# Nanobody edits against a ferritin-like domain-containing protein

Target, a ferritin-like domain-containing protein from Actinomycetota: MASRRHLYDIFNQFLRLARTAKLQYEQHLTDIDHEPAQSILANIINEENQHIQWLVTGIEDAGGIPAADHYDTVNPEVFEHMMRANYDLESQIVSEYELHLEEIWDPQLRALAEVILKQARSHKEEFRGLLEDFGTDELMDETG

Starting nanobody, numbered sequentially along the chain: EVQLVESGGGLVQAGGSLRLSCVASGIIVENSFLAWYRQPPGNERDWVATILEDMKTYADSVKGRFTVSRDNAKNTLYLQMNSLEPEDTATYYCWDFPNRIWGQGTLVTVSS

The predicted pose of the binder on its target:
């Protein structure tokens, strides 16, 4: 029975999302002129590279072949629309991990998924903060 | 180059305690996906514990007796082993998951 095959199929979905996020954020980083957002994107890109490495290793350990492809990126020309697209992508990533988390019984792979989920939630909040700075009269009260 | 060096193994009586160390170079332990494995004499390596970020997980056979931790200033991973049993006798290895690097191991012998 293919429970291990199902596991690496789940992780390949995660990997495609991580590759998509890395590519999308890299394009936005080169296109924007907003230094706080540049710093946030650079840090998130570094974390996505780490996620990709972990996911590749995890898929191989589960007996699978890591996917090399990714989903379509979203690359609007307006800064606010870029940050919205990034927020939406992180929201999709969070949803995918939450959907499958209970199916991941392997202790090392479960720990990997939980850490990536925690970081994706953090990324989502960073993009939300950038949107609020741009789209409202006041900042989120996070820095005091 | 990633290197992991275990130490702290030795002979201990049943019910005793040991603390194993894994000193790392070429990686930063704080950010790393690390695990302890053990290989009982004549057997395959068994997973013992994993640490990644704030997440710590343990094999059922060691829960409540073993604790994994880090000292970031010393770039060192620890395994505190309490209430040792003869079945804990093994060579203990630390493992760097992403780079697939093992340490050389440290022998723990628990006598009856």
């Amino acid at each position: 029975m293919a429970s291990r095959r199902h596991l690496y199929d789940i992780f390949n979905q995660f990997l495609r999302l991580a590759r998509t996020a890395k590519l999308q954020y890299e394009q936005h980083l080169t296109d924007i002129d907003h230094e706080p957002a540049q710093s946030i994107l650079a840090n998130i890109i570094n974390e996505e590279n780490q996620h990709i490495q972990w996911l590749v290793t995890g898929i191989e350990d589960a007996g699978g072949i890591p996917a090399a492809d990714h989903y379509d990126t979203v690359n609007p020309e307006v800064f606010e629309h870029m940050m919205r697209a990034n927020y939406d992508l992180e929201s999709q990533i969070v949803s995918e991990y939450e959907l499958h988390l209970e199916e991941i019984w392997d202790p090392q792979l479960r720990a990997l998924a939980e850490v990536i989920l925690k970081q994706a939630r953090s990324h989502k909040e960073e993009f939300r903060g950038l949107l609020e700075d741009f789209g409202t009269d006041e900042l989120m009260d996070e820095t005091g | 180059e990633v290197q992991l060096v275990e130490s702290g193994g030795g002979l201990v009586q049943a019910g005793g305690s040991l603390r194993l160390s894994c000193v790392a170079s070429g990686i930063i332990v704080e950010n790393s996906f690390l695990a302890w494995y053990r290989q009982p004499p004549g057997n395959e390596r068994d997973w013992v514990a994993t640490i990644l970020e704030d997440m710590k997980t343990y094999a059922d056979s060691v829960k409540g007796r073993f604790t994994v931790s880090r000292d970031n200033a010393k770039n060192t991973l620890y395994l505190q082993m309490n209430s040792l049993e003869p079945e804990d006798t093994a060579t203990y290895y630390c493992w760097d998951f992403p780079n697939r690097i093992w340490g050389q191991g440290t022998l723990v012998t628990v006598s009856s």

All structures and binding effects described here come from computation, not from measurement.

## F97A + N99I

Q: What happens when the binder's CDR3 takes F97A + N99I?

A: The mutant is predicted to bind more weakly than the starting design. Originally, the binder's Phe97 rests against the target's Thr57, and its Asn99 only grazes the target's Gln53. The mutant cannot be placed reliably on the target, so its contacts are unknown. Trading a ring for a methyl group may remove useful packing, but either edit could be responsible. The starting design remains the current lead.

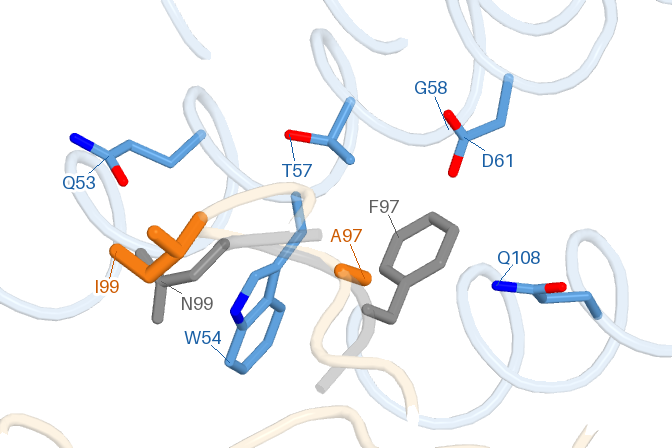
F97A + N99I near the target's Gln53, Trp54 and Thr57, with old side chains in gray, new ones in orange and target residues in blue. These views use one predicted model apiece and draw its polar contacts as dashes; the discussion ignores those that don't recur across predictions.

## F97N

Q: What does F97N do by itself in CDR3?

A: Weaker binding is predicted, and the edit is dropped. Where the binder's Phe97 lay against the target's Thr57, there is now a small polar amide, and the complex has no dependable arrangement. This single edit shows that position 97 matters, probably because the ring offers a broad nonpolar face that asparagine lacks.

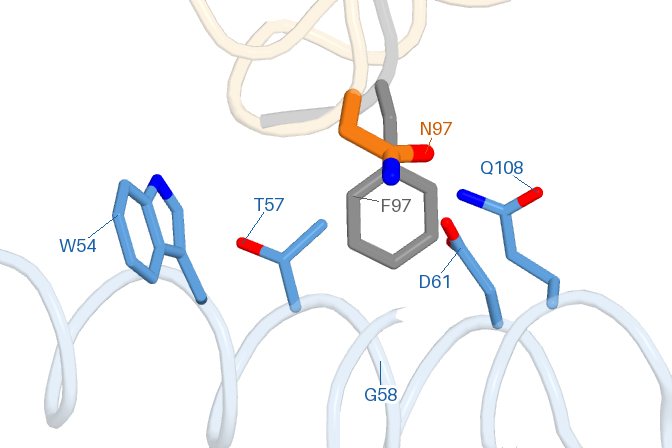
F97N with the target's Trp54, Thr57 and Gly58.

## L52I

Q: Leucine and isoleucine are isomers, so how does L52I in CDR2 compare?

A: It is predicted to bind more tightly and becomes the current lead. The binder's Leu52 touches the target's Trp54 and Val115; Ile52 keeps both and adds Ala111. Nearby, the binder's Thr50 gains a hydrogen bond to the target's Gln108. Isoleucine branches closer to the backbone, and that shape seems to fit this nonpolar patch better.

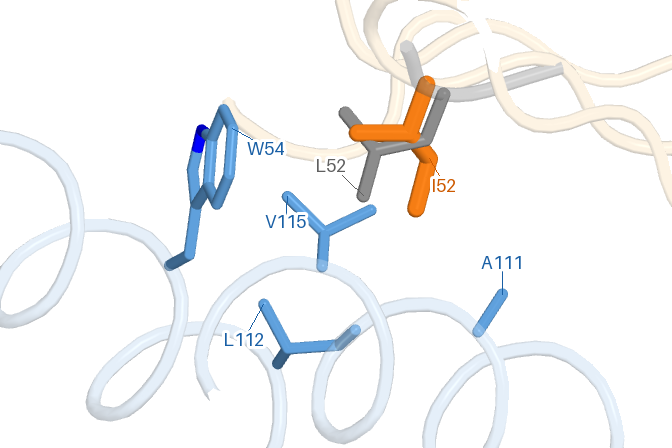
L52I among the target's Trp54, Ala111, Leu112 and Val115.

## I52F + F97Y

Q: How does the binder fare with I52F + F97Y, in CDR2 and CDR3?

A: This mutant is predicted to bind far more weakly, so neither edit is kept. The binder's Phe52 holds on to the target's Val115 and reaches Gln119, but gives up the Trp54 and Ala111 contacts that Ile52 made. Tyr97 still lies against the target's Trp54 and Thr57, and it hydrogen-bonds to the backbone of Gly58, which Phe97 simply touched. The binder's Pro98 also picks up the target's Gln53.

One plausible reading is that phenylalanine is too bulky for the spot isoleucine fills, though the paired edits leave the cause open.

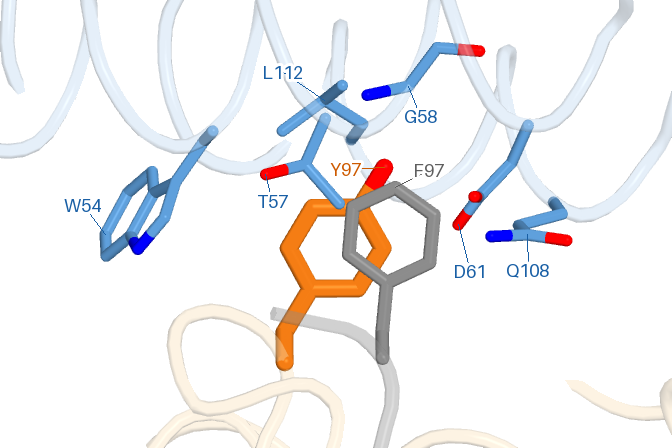
F97Y with the target's Trp54, Thr57, Gly58 and neighbors.

## M55K + W95H

Q: What follows from M55K in CDR2 together with W95H in CDR3?

A: The pair is predicted to bind more tightly, and both edits enter the current lead. The binder's Met55 lies along the target's Ala111, Glu114 and Val115. Lys55 preserves the Ala111 and Val115 contacts and forms a salt bridge with Glu114. The binder's Trp95 only brushed the target's Asp61 and Gln108, and His95 makes no lasting contact.

Elsewhere, the binder's Trp47 and Thr50 settle against the target's Gln108 and Ile52 reaches Leu112, while Phe97 loses Trp54. Lysine looks well suited here, with a greasy stem and a positive tip beside an acid, but its share cannot be separated from that of His95.

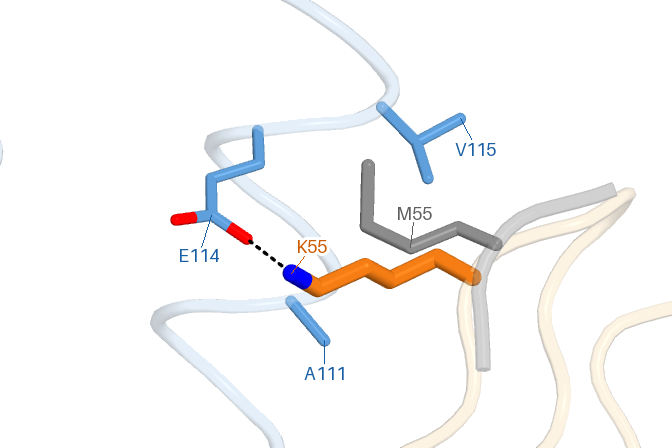
M55K beside the target's Ala111, Glu114 and Val115.

## F33R + K55M

Q: What if F33R in CDR1 is combined with K55M in CDR2?

A: Predicted binding is much weaker, and the current lead stands. In the lead, the binder's Phe33 nestles against the target's Trp54, Gln108 and Leu112, while Lys55 pairs with Glu114. The mutant has no trustworthy placement. Earlier designs docked with methionine at 55, so suspicion falls on putting a charged arginine into a largely nonpolar site, although F33R is not tested alone.

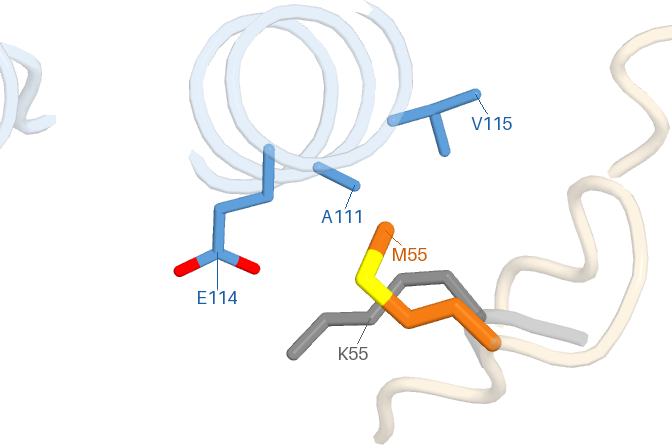
K55M with the target's Ala111, Glu114 and Val115.

## N99P

Q: What is the effect of N99P in CDR3?

A: The mutant is predicted to bind far more weakly and is set aside. The binder's Asn99 hardly meets the target, just skimming Gln53, yet with Pro99 the complex cannot be modelled with confidence. So faint a contact does not explain the loss. Proline restricts the backbone and removes its amide hydrogen, which may distort the loop carrying Phe97 and Arg100.

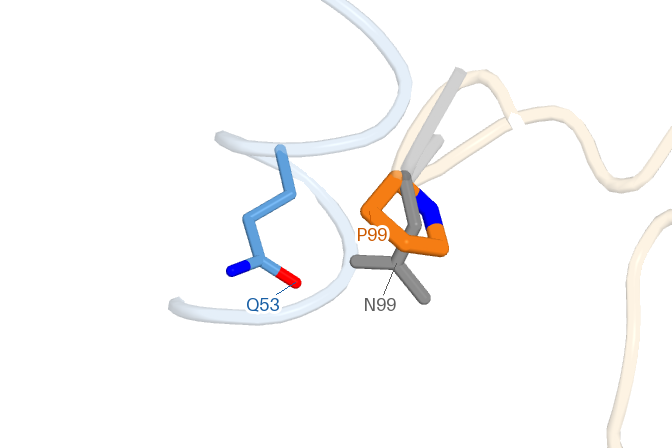
N99P near the target's Gln53.

## P98Q

Q: And what about P98Q, one position earlier in CDR3?

A: Tighter binding is predicted, making this the current lead. The binder's Gln98 touches the target's Gln53 and Trp54, just as Pro98 did. The differences lie elsewhere in the binder: Phe97 regains the target's Trp54, and Lys55 lies closer along Glu114. Meanwhile Trp47 loses a hydrogen bond to the target's Gln108, and the binder's Lys55 and Thr57 slip off Ala111.

These mixed shifts give no clear explanation. Glutamine may let the loop settle more comfortably while still offering a side chain that suits the site.

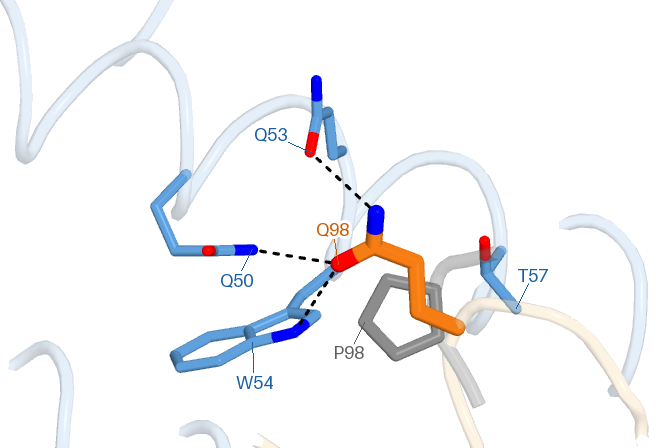
P98Q with the target's Gln50, Gln53, Trp54 and Thr57.

## E53L + T57V

Q: Where does E53L + T57V, a pair of CDR2 edits, leave the design?

A: It is predicted to bind more tightly, and both edits are carried forward. The binder's Leu53 keeps the contact that Glu53 had with the target's Val115 but gives up the hydrogen bond to Gln119. The binder's Thr57 scarcely reached the target's Ala111, whereas Val57 sits against it. The binder's Trp47 recovers its hydrogen bond to Gln108, and Lys55 returns to Ala111, packing less against Glu114 but keeping the salt bridge.

Both edits put hydrocarbon next to nonpolar target residues, which may outweigh the lost hydrogen bond. Neither can be credited alone.

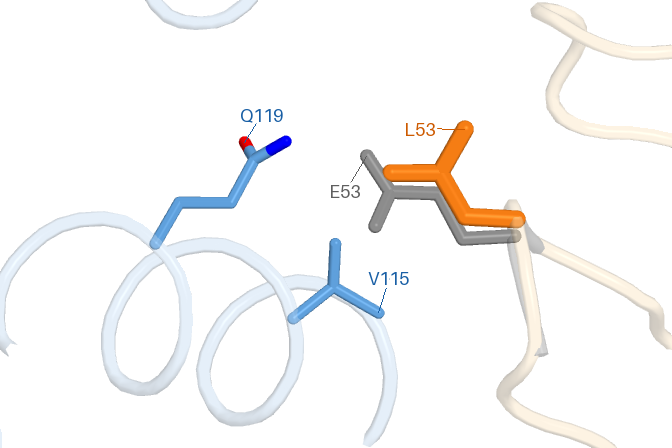
E53L beside the target's Val115 and Gln119.

## R100T

Q: How does R100T in CDR3 change things?

A: The mutant is predicted to bind more weakly, so Arg100 stays. That binder arginine forms salt bridges with the target's Glu60 and Asp61. Thr100 instead touches and hydrogen-bonds to the target's Thr57. The binder also gains a backbone hydrogen bond from Asn31 to Gln50, and contacts from Leu53 to Trp54 and Val57 to Pro107, while Phe97 loses Trp54. The additions apparently cannot make up for leaving the acidic pair without a positive partner.

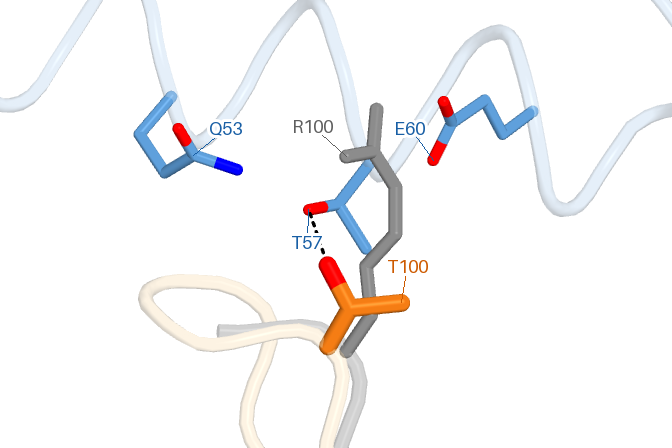
R100T with the target's Gln53, Thr57 and Glu60, the old binder laid onto the new pose.

## F97L

Q: What does the binder make of F97L, an aliphatic side chain in place of the CDR3 ring?

A: Binding is predicted to weaken, and the current lead is unchanged. The binder's Phe97 spans the target's Trp54, Thr57, Gly58 and Leu109. Leu97 makes only glancing contact with Thr57, Asp61 and Gln108, though the binder's Leu53 gains Trp54. Together with F97N, this suggests that the site needs the size and flat shape of the ring as well as its hydrophobicity.

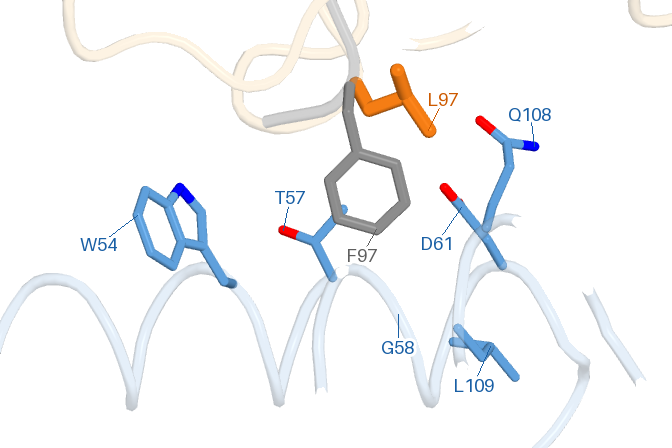
F97L among the target's Trp54, Thr57, Gly58 and Leu109.

## R100K

Q: What happens with R100K, which keeps the positive charge in CDR3?

A: This mutant is predicted to bind more weakly and is not kept. The binder's Lys100 touches the target's Thr57 and pairs with Glu60, but the bridge to Asp61 is gone. As with R100T, the binder's Leu53 gains the target's Trp54 while Phe97 loses it. Arginine's broad guanidinium group probably serves both acids in a way that lysine's compact tip does not.

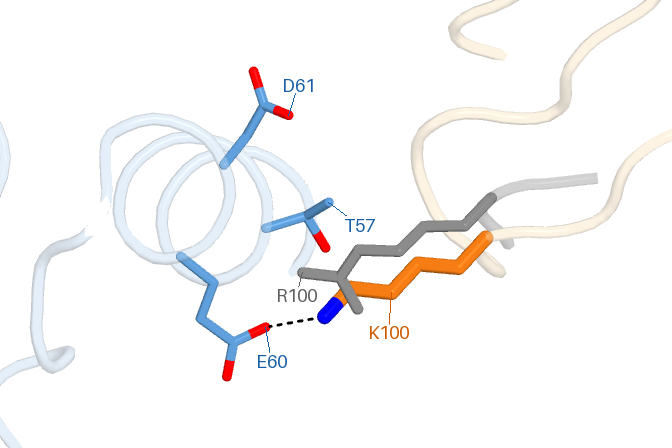
R100K with the target's Thr57, Glu60 and Asp61.

## Q98L

Q: How does Q98L in CDR3 compare with the current lead?

A: It is predicted to bind about as tightly, and the lead keeps Gln98. The binder's Leu98 retains the target's Gln53 but no longer touches Trp54. Neither that contact nor the amide group therefore seems essential at this position.

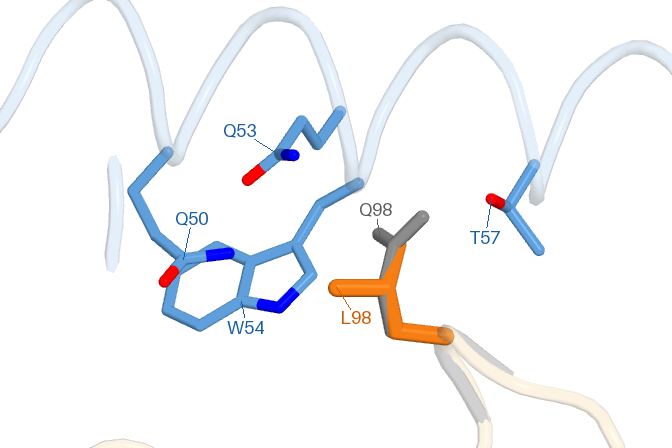
Q98L near the target's Gln50, Gln53, Trp54 and Thr57.

## Q98F

Q: And Q98F, at the same CDR3 position?

A: Here the prediction is weaker binding, so the edit is dropped. Like Leu98, the binder's Phe98 keeps the target's Gln53 and loses Trp54. This time the binder's Phe97 also loses Trp54, while Asn31 gains a backbone hydrogen bond to the target's Gln50. A bulky ring may unsettle its neighbor in the loop, whereas glutamine and leucine are accommodated.

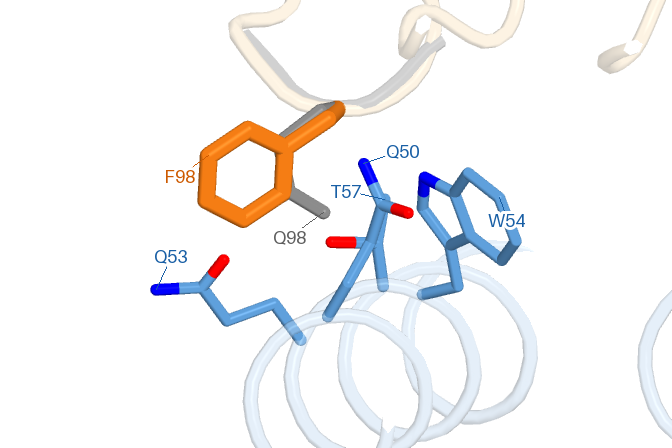
Q98F near the target's Gln50, Gln53, Trp54 and Thr57.

## N31Q

Q: What does N31Q do in CDR1?

A: Predicted binding is essentially unchanged, and Asn31 stays. Both binder side chains only skirt the target's Gln50 and Trp54. At this edge of the interface, lengthening the amide side chain seems to bring nothing new within reach.

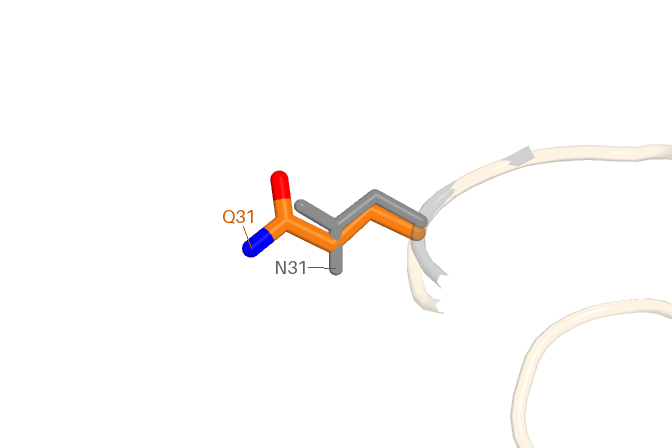
N31Q, with no target residue close enough to be drawn.

## What this target wants

The best design carries L52I + E53L + M55K + T57V + W95H + P98Q. It is predicted to bind far more tightly than the starting nanobody, with a confidently modelled interface.

Its sequence is: EVQLVESGGGLVQAGGSLRLSCVASGIIVENSFLAWYRQPPGNERDWVATIILDKKVYADSVKGRFTVSRDNAKNTLYLQMNSLEPEDTATYYCHDFQNRIWGQGTLVTVSS

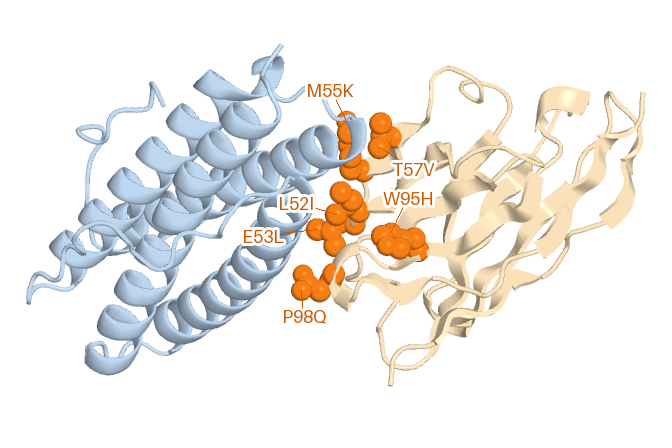
The whole final complex, with the target in pale blue, the binder in pale orange and side chains that differ from the start as orange spheres.

The predictions favor close nonpolar packing across the target's helices. The binder's Phe33 and Ile52 cover the target's Trp54 and Leu112, and Ile52, Leu53 and Val57 between them meet Ala111 and Val115. Binder position 97 prefers phenylalanine, lying across the target's Trp54, Thr57, Gly58 and Leu109.

Around this core, the favored design matches the target's acids with positive side chains: Arg100 for Glu60 and Asp61, and Lys55 for Glu114. The binder's Tyr37, Trp47 and Thr50 hydrogen-bond to the target's Gln108, though they were never varied. Binder position 98 does best with glutamine or leucine, and position 31 accepts either amide.

The predictions argue against a smaller side chain at binder position 97, phenylalanine at 98, proline at 99, and lysine or threonine at 100. Arginine at 33 and phenylalanine at 52 also look risky, though each appears only alongside another edit.